Designing a helical minibinder against phosphoglycerate mutase

A surface rich in charged side chains poses a chemical problem: those groups are comfortable in water, and a binder must compensate for the water it displaces. This site, on the 2,3-diphosphoglycerate-dependent phosphoglycerate mutase from Eubacteriales, mixed acidic and basic residues with a few nonpolar ones, mostly on a helix and nearby loops. All structures and binding effects described here were computed, and none were measured.

Target sequence: MAMDIYLIRHGETDWNKMKRLQGVTDIPLNACGIELAEKTAEGLKDVPFDRIYTSPLIRAKKTAEIIRGDRPVELVVTDGLKEISFGEYEGLCHEPEHYTIPKPGFRKFFEDPEHFETPPGGESLAHLIKRTSSFVKSVINDPENDGKTFLMASHGAAIRGIMSGLLNLPIAQFWSGTVHKNCGVTCLHVENGQVTITFENRIYY

Starting binder sequence: SSELIRRMREVLEEIERLYREGLEENFREISDKRRELYRLAERAEASEEVFNLILDLREKQNDGDDPNDILEELRRALS

The 79-residue binder met the target through its second and third helices. Each variant was built on the best design so far, called the current lead, and compared with it.

Variant 1. F27Y added a hydroxyl to the binder's Phe27, which grazed the target's Gly177, Thr178 and Val179 from helix 2. The predicted effect was neutral. Tyrosine rested against Thr178, apparently too peripheral a contact to matter, and the starting design remained the current lead.

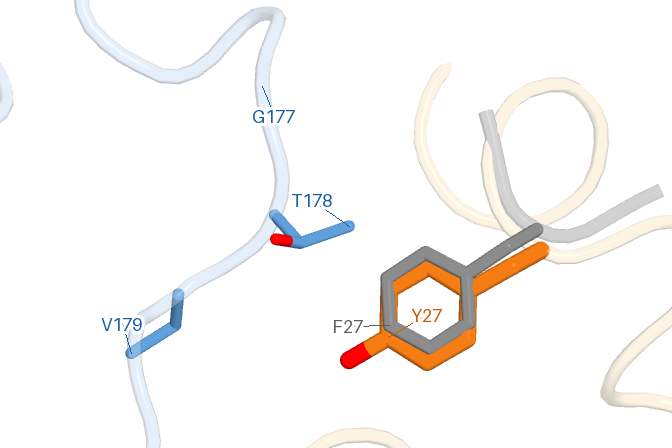
F27Y near target Gly177, Thr178 and Val179, with the old side chain gray, the new one orange and target residues blue. Throughout, dashed lines are the polar contacts of just the one model drawn; the text counts only contacts that most of the models share.

Variant 2. R35E/R39Y replaced two helix 2 arginines. Arg35 had hydrogen-bonded to the backbone of target Phe110 and lain against Glu111 and Trp175, while Arg39 only brushed Asp112. The pair was expected to reduce affinity sharply. No reliable binding arrangement emerged. Placing glutamate beside the target's acids was a plausible cause, though the two mutations could not be separated.

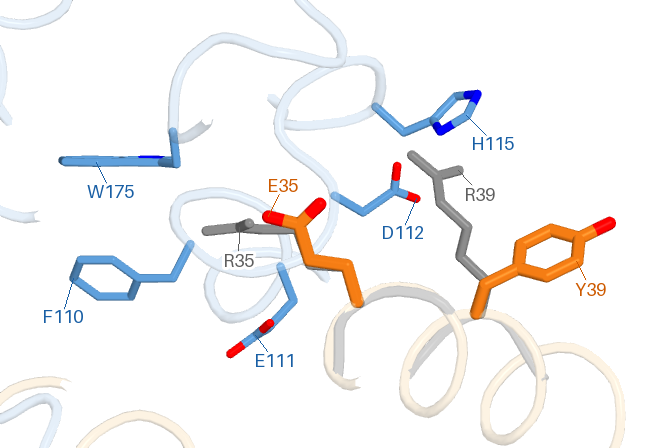
R35E/R39Y overlaid on the lead's pose, near target Phe110, Glu111, Asp112 and Trp175.

Variant 3. R34Y/I54M altered Arg34, which formed a salt bridge with target Glu111, and Ile54 on helix 3, which skimmed the same residue. The predicted effect was strongly negative. The complex could not be modelled with confidence, perhaps because the charge pair was gone, although methionine may have contributed.

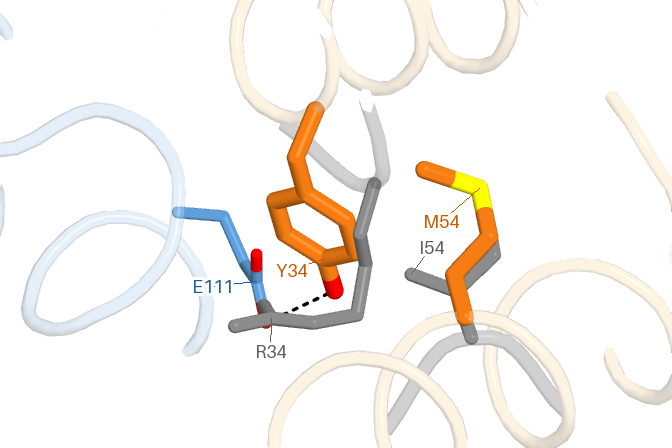
R34Y/I54M beside target Glu111.

Variant 4. E48R reversed the charge of helix 3's Glu48, the salt-bridge partner of target Arg107. This was expected to reduce affinity greatly. The binder's placement became uncertain, probably because an attraction had given way to two positive charges facing each other.

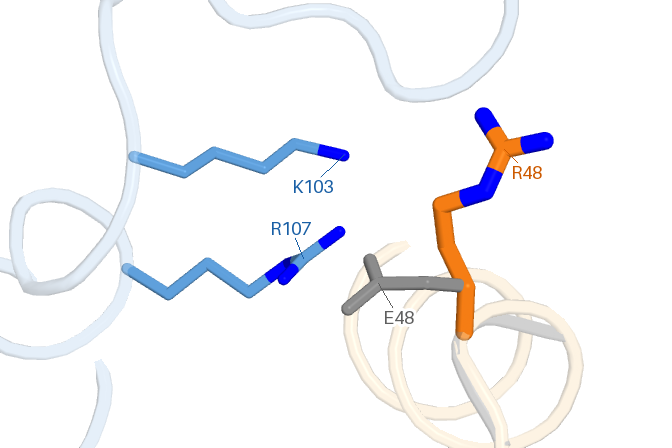
E48R overlaid on the lead's pose, near target Lys103 and Arg107.

Variant 5. R28K/E48Y exchanged Arg28, a helix 2 residue in faint contact with target Gly177 and Glu200, for lysine, and Arg107's partner Glu48 for tyrosine. A large negative effect was predicted. Again there was no trustworthy model of the complex. Lysine preserved the charge at 28, so suspicion fell on the missing carboxylate, without proof.

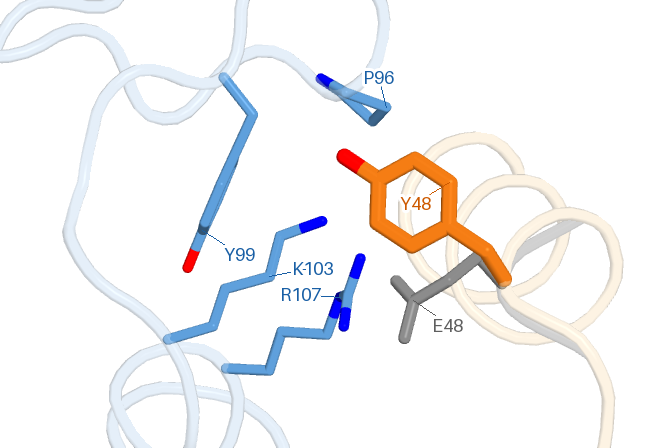
E48Y overlaid on the lead's pose, near target Pro96, Tyr99, Lys103 and Arg107.

Variant 6. R39E put an acid in place of Arg39, which lay just within reach of target Asp112. The predicted effect was negative. Glu39 found no lasting partner, and the binder's Leu55 lost its packing on Arg107. Since charges act at a distance, repulsion from Asp112 may have mattered even without contact.

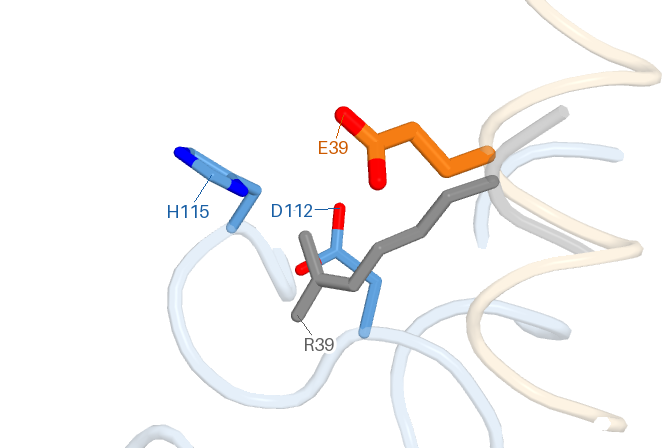
R39E near target Asp112 and His115.

Variant 7. R35L substituted a nonpolar side chain for Arg35, which had engaged the target's Phe110 backbone, Glu111 and Trp175. It was expected to reduce affinity. Leucine lay against Asp112 instead. The binder's Arg39 gained a salt bridge to Glu114 and Leu55 reached Phe110, but Asn52 and Leu55 both let go of Arg107. Arginine's reach and hydrogen bonding had probably helped position the helices.

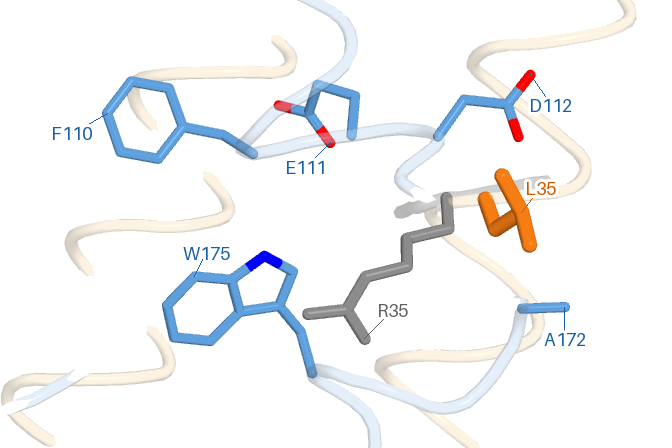
R35L among target Phe110, Glu111, Asp112 and Trp175.

Variant 8. F27S removed the ring that grazed target Gly177, Thr178 and Val179. Predicted affinity was essentially unchanged. Serine made no persistent contact, and Leu55 slipped off Arg107. With both tyrosine and serine tolerated, position 27 seemed to contribute little.

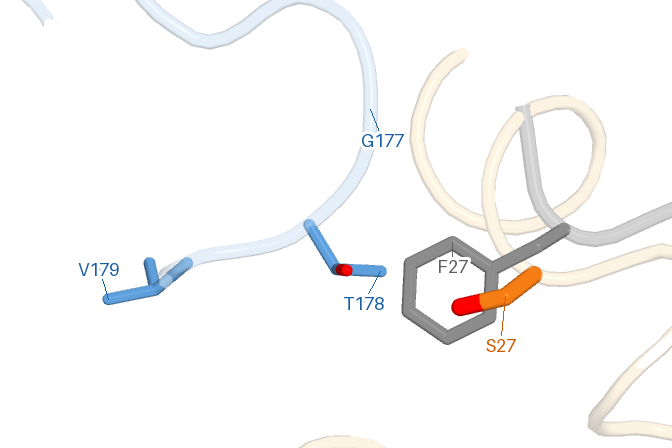
F27S near target Gly177, Thr178 and Val179.

Variant 9. R35K/E48Y changed both Arg35, hydrogen-bonded to the target's Phe110 backbone, and Glu48, paired with Arg107. The combination was expected to reduce affinity severely. No dependable docking was found. Losing the carboxylate could have sufficed, so this said little about whether lysine could stand in for arginine.

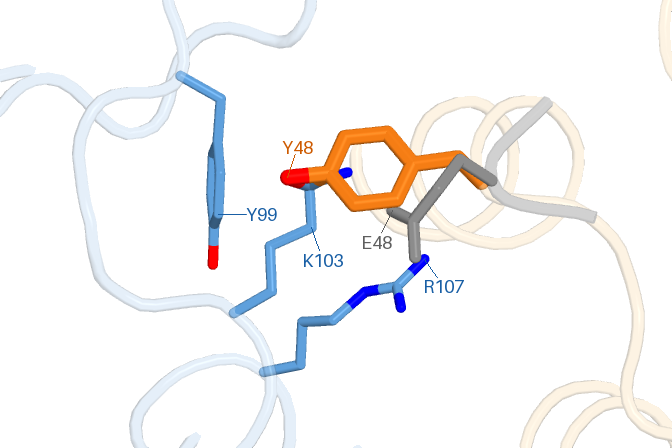
E48Y near target Tyr99, Lys103 and Arg107.

Variant 10. D56I replaced Asp56 on helix 3, which packed against target Pro96, with isoleucine. The mutation was expected to enhance affinity, and this design became the current lead. Ile56 touched the same proline, so the likely gain lay in the chemistry: a hydrocarbon suits that nonpolar ring, whereas a carboxylate sheds water there without compensation.

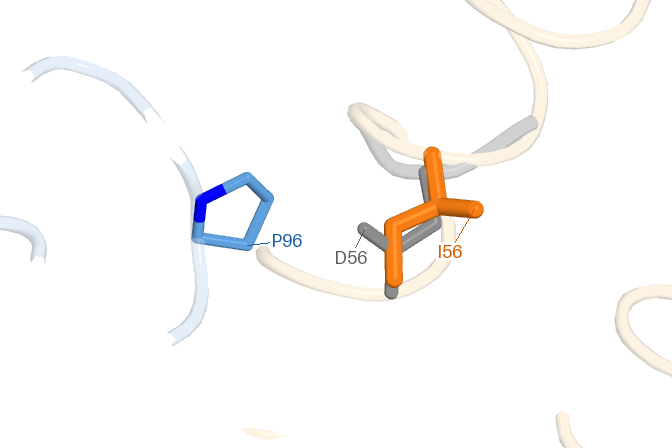
D56I beside target Pro96.

Variant 11. E48F placed phenylalanine where Glu48 had paired with target Arg107. The predicted effect was heavily negative. The binder had no well-defined position. Aromatic rings can stack on arginine, but this single mutation suggested that a ring could not replace the salt bridge here.

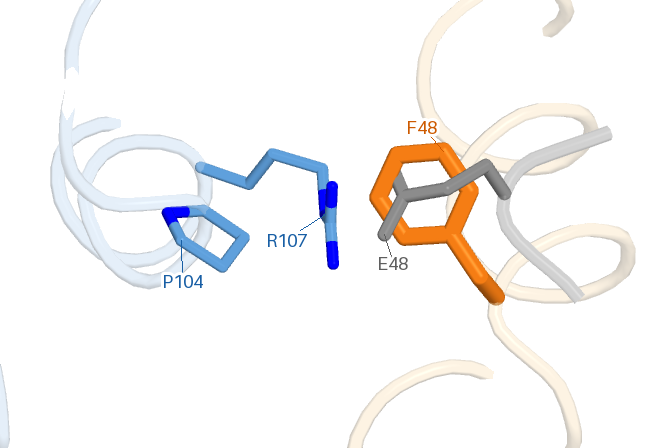
E48F near target Pro104 and Arg107.

Variant 12. Y19W/L40I changed Tyr19 on helix 1 and Leu40 on helix 2, neither in regular contact with the target. No appreciable effect was predicted, and the current lead stood. The replacements also stayed clear of the target, which probably explained the indifference.

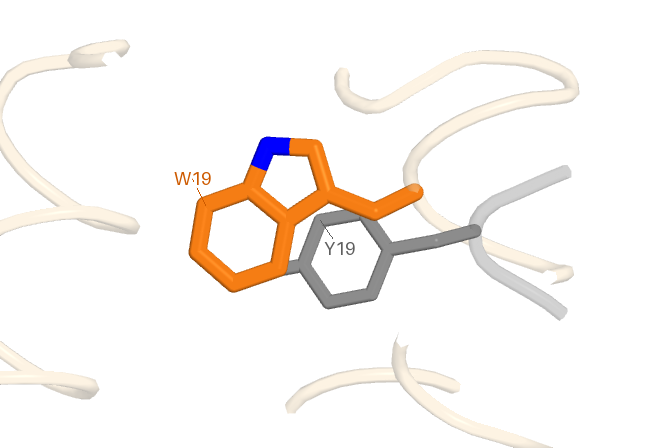
Y19W, with no target residue close enough to be drawn.

Variant 13. F27Y/N62Y introduced tyrosines at Phe27, now only brushing target Gly177, and at helix 3's Asn62, which rested on Val179. The predicted effect was strongly positive, and both mutations joined D56I in the current lead. Tyr27 made no stable contact. Tyr62 packed on Val179 and Lys181 and hydrogen-bonded to target Arg9 and the His180 backbone, while its own backbone bonded to Lys181. Because F27Y alone had been neutral earlier, N62Y was the likely source of the gain, combining a broad ring with a polar tip.

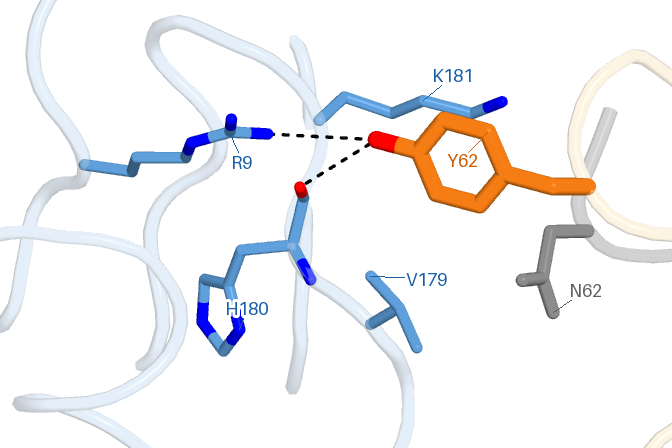
N62Y among target Arg9, Val179, His180 and Lys181.

Variant 14. R34Y/N52E replaced Arg34, packed against and salt-bridged to target Glu111, and helix 3's Asn52, hydrogen-bonded to Arg107. Together they were expected to reduce affinity substantially. Tyr34 scarcely reached Glu111, and Glu52 only skimmed Pro96 and Arg107, forming no salt bridge. The binder's Arg58 swung from Phe110 to Glu111, and Tyr38 lost Asp112. Either missing polar interaction could have been responsible.

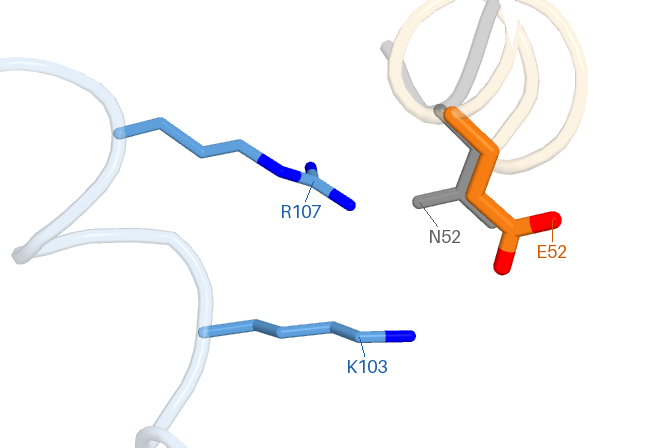
N52E near target Lys103 and Arg107.

Variant 15. R35Q/Y62F altered Arg35, by now bonded to the backbones of target Phe110 and Trp175, and removed the hydroxyl from Tyr62, the partner of Arg9, Val179, His180 and Lys181. A negative effect was predicted. Gln35 kept Phe110 and Glu111 but lost Trp175, while Phe62 packed on Phe110 and Val179 without hydrogen bonds. The binder's Ile54 and Arg58 gained contact with Glu111, and Leu55 left Arg107. The lost hydrogen bonds probably mattered, though neither mutation was tested alone.

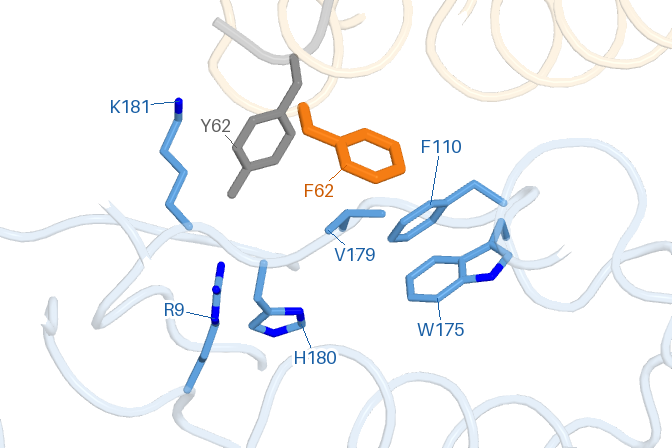
Y62F among target Arg9, Phe110, Val179, His180 and Lys181.

Variant 16. R28Y/E48W put aromatic residues at Arg28, now hydrogen-bonded to the backbone of target Ser176, and at Glu48, still paired with Arg107. The predicted effect was markedly negative. No convincing complex formed in the model, as with every other Glu48 replacement, which left the role of R28Y unresolved.

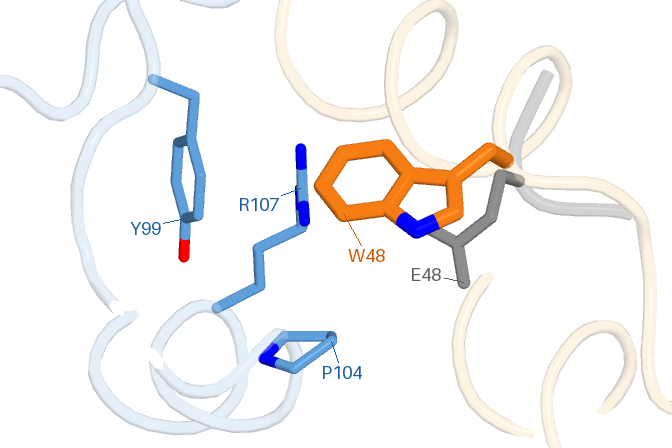
E48W overlaid on the lead's pose, near target Tyr99, Pro104 and Arg107.

Variant 17. Y38W enlarged helix 2's Tyr38, which lay across target Arg107, Lys108, Glu111 and Asp112. This was expected to reduce affinity. Tryptophan retained only Arg107 and Glu111, suggesting that the bulkier ring fitted this stretch less well.

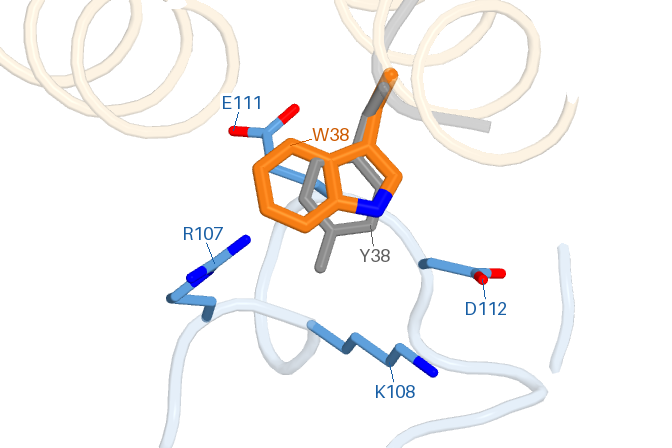
Y38W against target Arg107, Lys108, Glu111 and Asp112.

The best design overall was variant 13, carrying F27Y/D56I/N62Y. Its interface was modelled with confidence, and its predicted effect relative to the start was strongly positive.

Final binder sequence: SSELIRRMREVLEEIERLYREGLEENYREISDKRRELYRLAERAEASEEVFNLILILREKQYDGDDPNDILEELRRALS

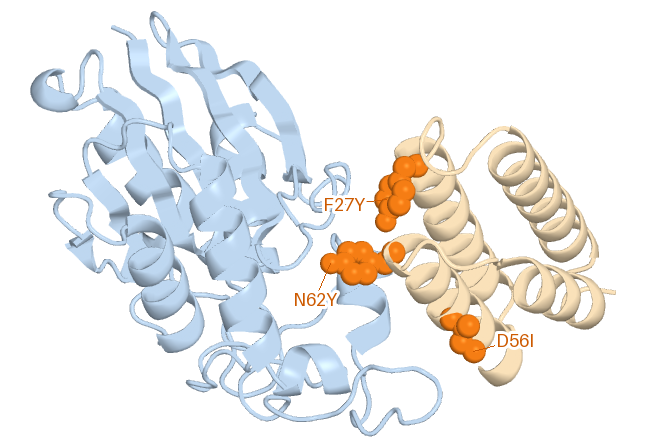
The final complex, with the target pale blue, the binder pale orange and the side chains that differ from the start as orange spheres.

For this target, the predictions favored a carboxylate at binder position 48 facing Arg107, arginine at 35 reaching the Phe110 and Trp175 backbones, and tyrosine at 38 lying along the charged helix. They also favored a nonpolar side chain at 56 against Pro96, and tyrosine at 62 to pack and hydrogen-bond between Arg9 and the Val179 to Lys181 loop. The binder's Arg34 and Asn52 looked worth keeping for Glu111 and Arg107, although they were changed only in pairs. Its salt bridges from Glu42 to Lys108 and Glu59 to Lys19, and the packing of Phe51, Leu55 and Arg58, went untested. Position 27 appeared tolerant. The choices to avoid, by these predictions, were a basic or aromatic residue at 48, an acid at 39 near Asp112, leucine at 35 and tryptophan at 38.